Student: The target is a DUF866 domain-containing protein, with this sequence: MVRLKLSIKAELENVTNLIPASDDFEYFFQVKCTSCNEVHPKLVSLNRKDEYEVSGGKNAKANFVWRCGLCKRESSAKFDTSVPVKAYTSANEQLQPLLVVECRGLEFTGFDPKGIWKCEGAESGTVFDEVDLSEGEWNDYDDKSALPVGVSKIECEWSRA

The starting minibinder is: NNMSGEEYEEYLENEKRKRYSIRVILEILDHILGGRYDKARVRAFLEGLNYAQVKPILKIALVILRAYLRATAQ

Tutor: All structures and binding effects here are computed rather than measured, and may be mistaken.

Student: The first step pairs Y20L with L62W. Binder Y20 hydrogen-bonds to target D140 and the Y141 backbone, while binder L62 rests against target N139, D140 and Y141. Do these mutations bring stronger binding?

Tutor: No, predicted binding weakens greatly, so the starting design remains the baseline. The variant has no reliable placement on the target. Leucine cannot make tyrosine's side-chain hydrogen bonds, and tryptophan may crowd the target strand, but either mutation could be responsible.

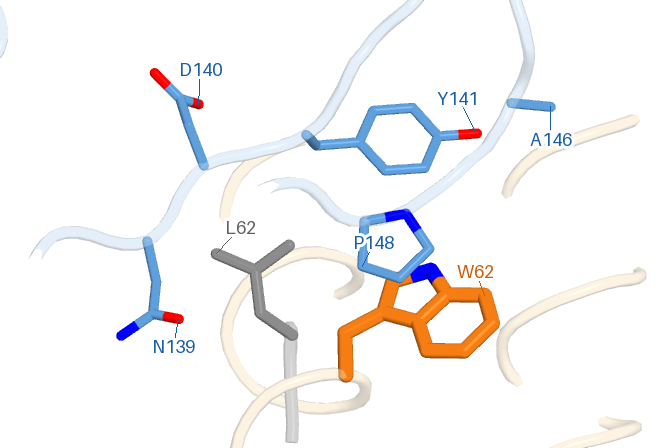
L62W is shown with target N139, D140, Y141, A146 and P148, with the old side chain gray, the new one orange and target residues blue. Only one of the repeated predictions is pictured each time, with dashes for its possible hydrogen bonds; the text goes by what most predictions agree on, which may be fewer bonds.

Student: Next come Y20A and R66I. Binder Y20 contacts target D140 and Y141. Binder R66 forms a salt bridge with target E13, touches P148, and hydrogen-bonds to N139 and the V149 backbone. Does this variant hold on as well?

Tutor: No, it is predicted to hold on far less well, and no convincing bound arrangement emerges. Stripping polar contacts from two helices at once may be too costly, though the effects cannot be separated.

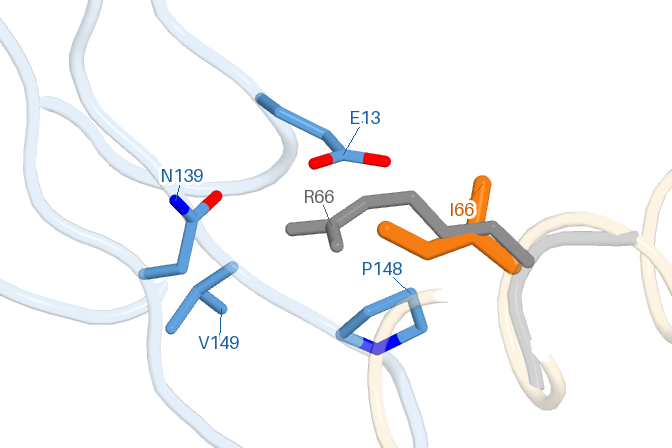
R66I is overlaid on the earlier design's pose beside target E13, N139, P148 and V149.

Student: What about E15Q with Y20H? Binder E15 has no steady partner, and Y20 has those bonds to target D140 and Y141. Can this variant out-bind the baseline?

Tutor: Yes, in the predictions it can, and both mutations enter the baseline. H20 still lies against target D140 and hydrogen-bonds to it, though the Y141 backbone bond goes, as does binder L62's contact with Y141. Binder K16, R17 and K55 gain salt bridges to target E130, D132 and E135, respectively. The smaller polar ring may let the binder settle nearer these acidic residues, but neither mutation is tested alone.

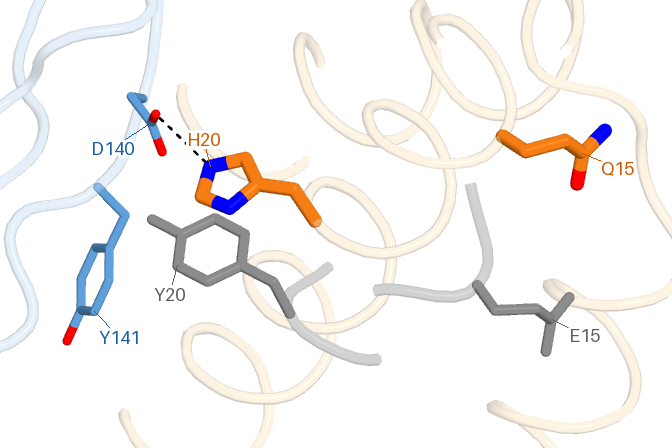
Y20H and E15Q are shown with target D140 and Y141.

Student: R66A removes the binder side chain that meets target E13, N139 and P148. Is it deleterious?

Tutor: No, it is predicted to be about neutral, and the baseline keeps R66. Alanine only grazes target E13 and P148. Binder L62 regains target Y141, while binder R17 loses its bridge to D132. Despite its many contacts, the arginine seems dispensable in this background.

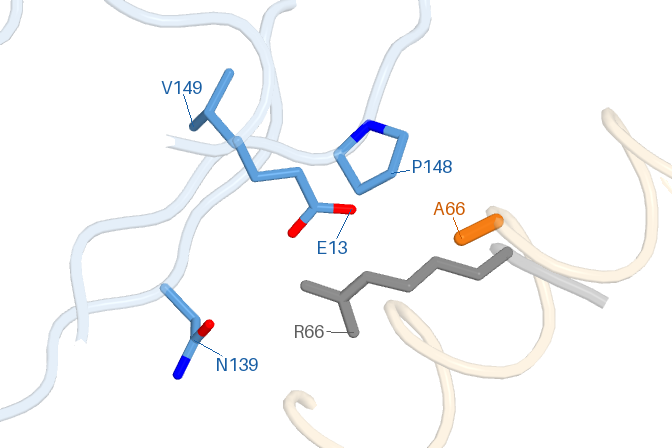
R66A is shown with target E13, N139, P148 and V149.

Student: K55I and R66L replace the binder's salt-bridge partners for target E135 and E13. Does stronger binding result?

Tutor: No, computed binding falls sharply, with no dependable pose to inspect. Since alanine is tolerated at 66, losing arginine is unlikely to be the whole explanation. The cause could be the missing E135 bridge, leucine's shape, or the loss of both charges together.

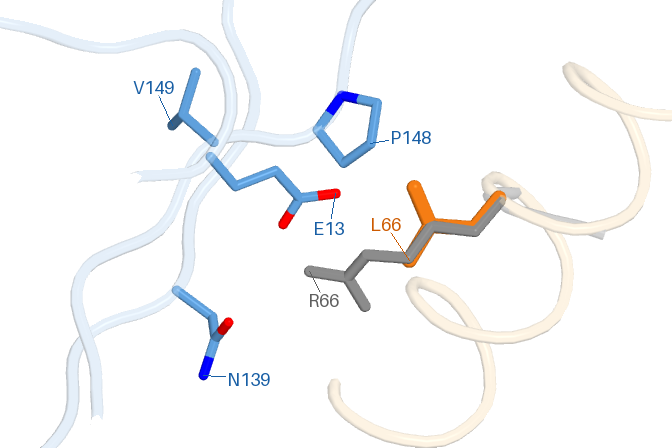
R66L is overlaid on the earlier design's pose beside target E13, N139, P148 and V149.

Student: Binder L62 now sits against target N139, D140 and P148. Does the L62I variant hold on as well as before?

Tutor: No, its predicted hold is weaker, so leucine stays. Isoleucine keeps target N139 and D140 but loses P148, although binder H31 gains a hydrogen bond to target Y141. The two side chains are the same size, so branching closer to the backbone probably fits this surface less well.

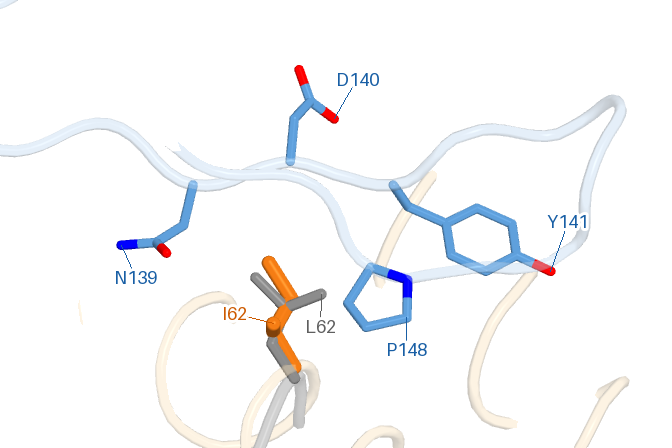
L62I is shown with target N139, D140, Y141 and P148.

Student: G48R in the binder's second helix and A61V in its third change residues with no steady target contact. Can this pair out-bind the baseline?

Tutor: Yes, it is predicted to, and both mutations are carried forward. Neither new residue steadily touches the target, so contacts do not explain the gain. Replacing glycine might stabilize a helix, or valine might improve internal packing, but both ideas are conjecture.

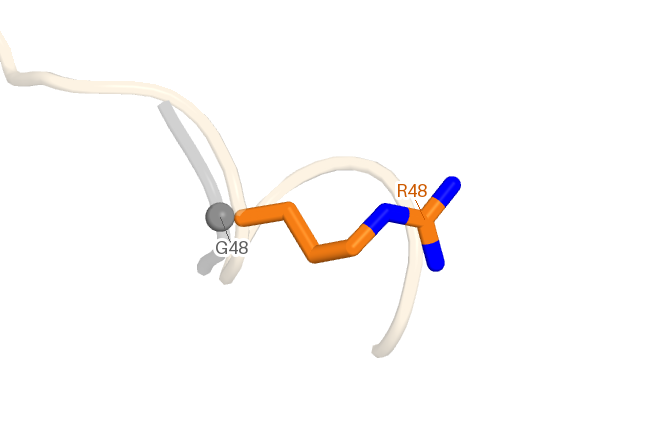
G48R is shown with no target residue close enough to draw.

Student: R23E reverses a charge in the binder's first helix, where arginine forms a salt bridge with target D143. Is that deleterious?

Tutor: No, it is roughly neutral in the predictions, and R23 stays. Glutamate finds no steady partner. Binder H20 switches its hydrogen bond from target D140 to the N139 backbone, and binder R17 gains contact with target E135, while binder V24 and L62 lose some packing. This rearrangement may offset the lost bridge.

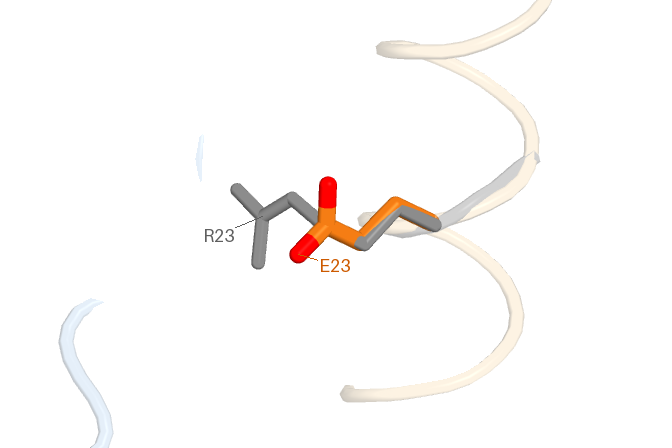
R23E is shown with the old binder overlaid on the new pose and no target residue near enough to draw.

Student: Binder L65 lies against target Y141 and P148, and binder R66 against target E13 and P148. Do L65K and R66V together strengthen binding?

Tutor: No, modelled binding becomes much weaker. K65 keeps both neighbors and adds a hydrogen bond to target Y141, but V66 scarcely reaches its partners. Binder K16 and R23 also lose their salt bridges. Placing a charge on a hydrophobic patch may cost more than a hydrogen bond repays, and valine suits helices poorly, so either could contribute.

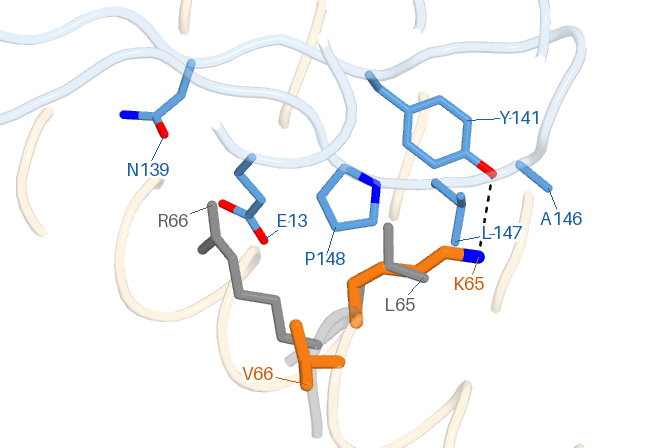
L65K and R66V are shown with target E13, N139, Y141, A146, L147 and P148.

Student: G35D changes a binder loop residue with no lasting target contact. Does that variant hold on as well?

Tutor: Yes, about as well by prediction, and the baseline is unchanged. Aspartate makes no lasting contact either, which probably explains why its charge matters little.

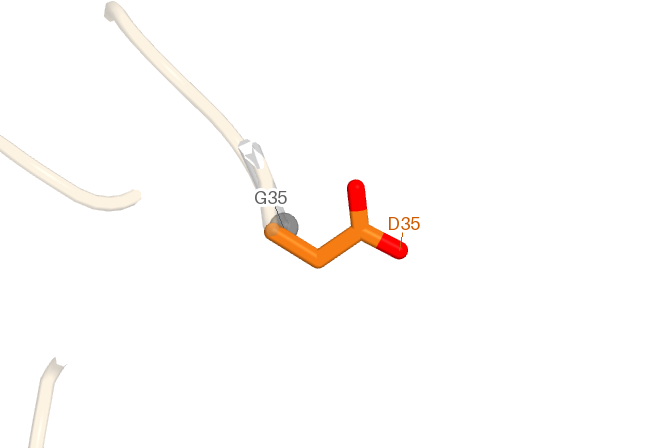
G35D is shown with no target residue within drawing range.

Student: Binder L69, in the third helix, leans on target P148. Can L69F out-bind the baseline?

Tutor: No, it is predicted to fall far short. Phenylalanine touches target A146 and L147 as well as P148, so the contacts alone do not explain the drop. Perhaps the rigid ring fits awkwardly where leucine sits comfortably.

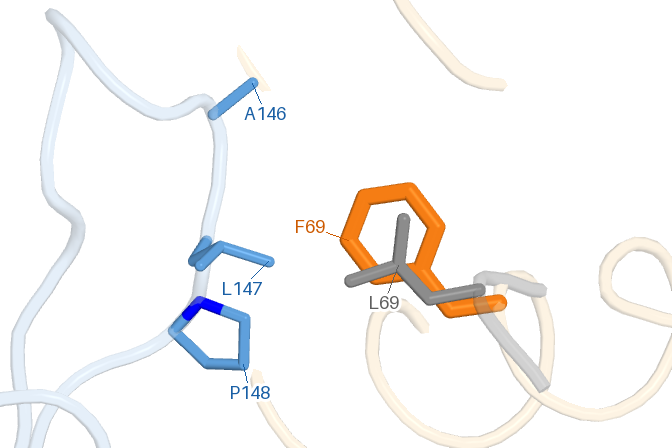
L69F is shown with target A146, L147 and P148.

Student: Binder K16 and K59 form salt bridges with target E130 and E137, respectively. Is K16H with K59R deleterious?

Tutor: No, the computed effect is about neutral, and neither is kept. H16 rests against target E130 and hydrogen-bonds to it, while R59 preserves the E137 bridge. Each position keeps its partner, which may be enough.

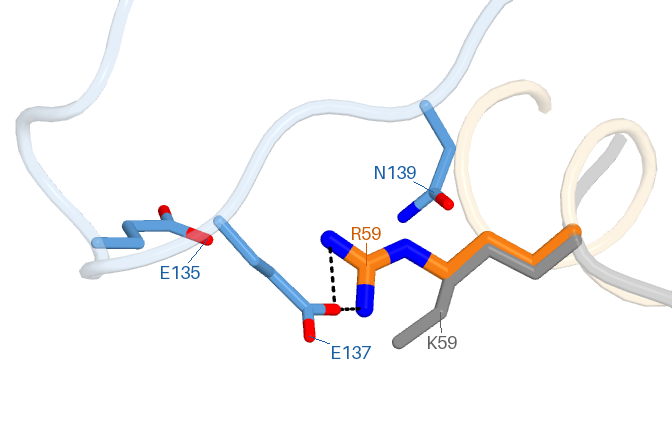
K59R is shown with target E135, E137 and N139.

Student: Binder I28 packs against target Y141, while binder H31 just brushes Y141 and A146. Do I28Q and H31N bring stronger binding?

Tutor: No, predicted binding weakens severely, and the binder's placement becomes uncertain. Polar glutamine may be a poor substitute for isoleucine against the target's tyrosine ring, although H31N could share the blame.

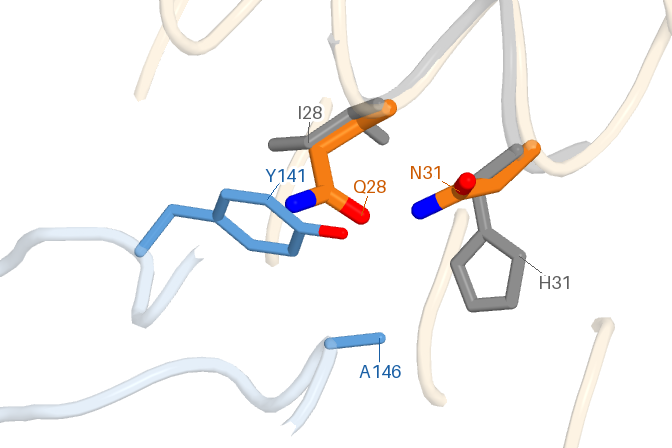
I28Q and H31N are overlaid on the earlier design's pose beside target Y141 and A146.

Student: A40E and V54L alter the binder's second and third helices at positions without steady target contacts. Does this variant still hold on as well?

Tutor: Yes, it is expected to hold about equally, and the baseline stands. Neither replacement engages the target, so the interface probably feels little change.

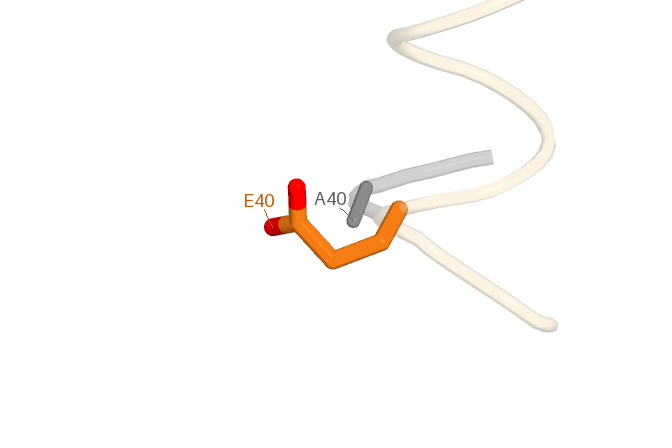
A40E is shown with no target residue close enough to draw.

Student: Binder E27 rests on target Y141, close to the negative charge of target D143. Can E27K out-bind the baseline?

Tutor: Yes, by a large predicted margin, and it becomes the baseline. K27 keeps the Y141 contact, lies against D143 and forms a salt bridge with it. Binder V24 gains target D140, and binder H20 shifts its hydrogen bond to the target N139 backbone, while binder K16 and R23 lose their bridges. The likely benefit is that repulsion becomes attraction while lysine's hydrocarbon stem still covers the tyrosine.

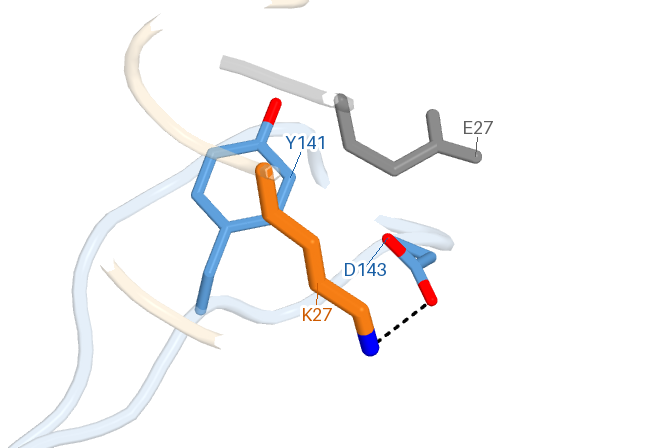
E27K is shown with target Y141 and D143.

Student: Binder K55 makes a salt bridge with target E135. Is K55R deleterious?

Tutor: No, it is predicted to be about neutral, so lysine stays. Arginine retains the bridge and adds packing against E135, and binder R23 gains a bridge to target D140. Either positive side chain seems to serve here.

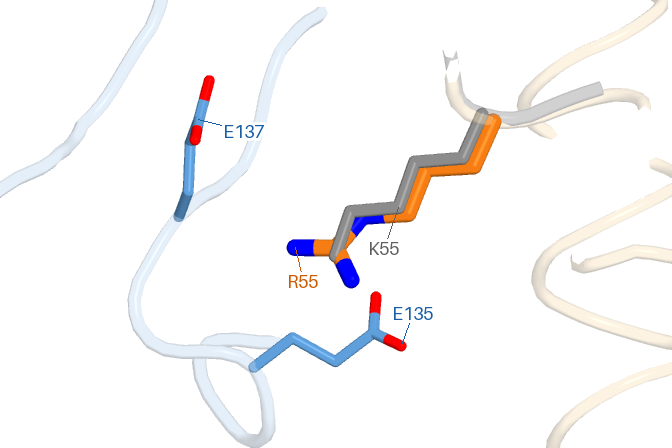
K55R is shown with target E135 and E137.

Student: Which design comes out best overall?

Tutor: The one carrying E15Q, Y20H, E27K, G48R and A61V. It is predicted to bind far better than the start, with a confidently modelled interface. Its sequence is: NNMSGEEYEEYLENQKRKRHSIRVILKILDHILGGRYDKARVRAFLERLNYAQVKPILKIVLVILRAYLRATAQ

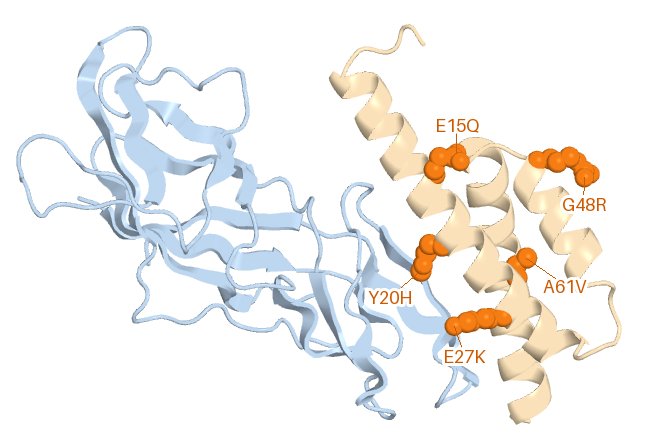
The whole final complex shows the target in pale blue and the binder in pale orange, with side chains that differ from the start as orange spheres.

Student: What does this target want from a binder?

Tutor: The predictions favor snug hydrophobic contact along the target strands around N139, Y141 and P148. Leucine is preferred to isoleucine at binder position 62 and to phenylalanine at 69. Binder I28 and L65 also look best left nonpolar, and histidine appears to suit position 20 beside target D140, though that evidence comes from paired mutations.

Around this patch, they favor positive side chains facing the target's acids. The clearest case is binder K27 beside target D143, with binder R17, K55 and K59 meeting target D132, E135 and E137. Not every bridge is essential, since binder R23 and R66 can each be replaced at little predicted cost. The predictions argue against a negative charge at binder position 27 and against reshaping the interface leucines. They also suggest caution with branched hydrophobic residues at 66, which appear only in pairs that fare much worse.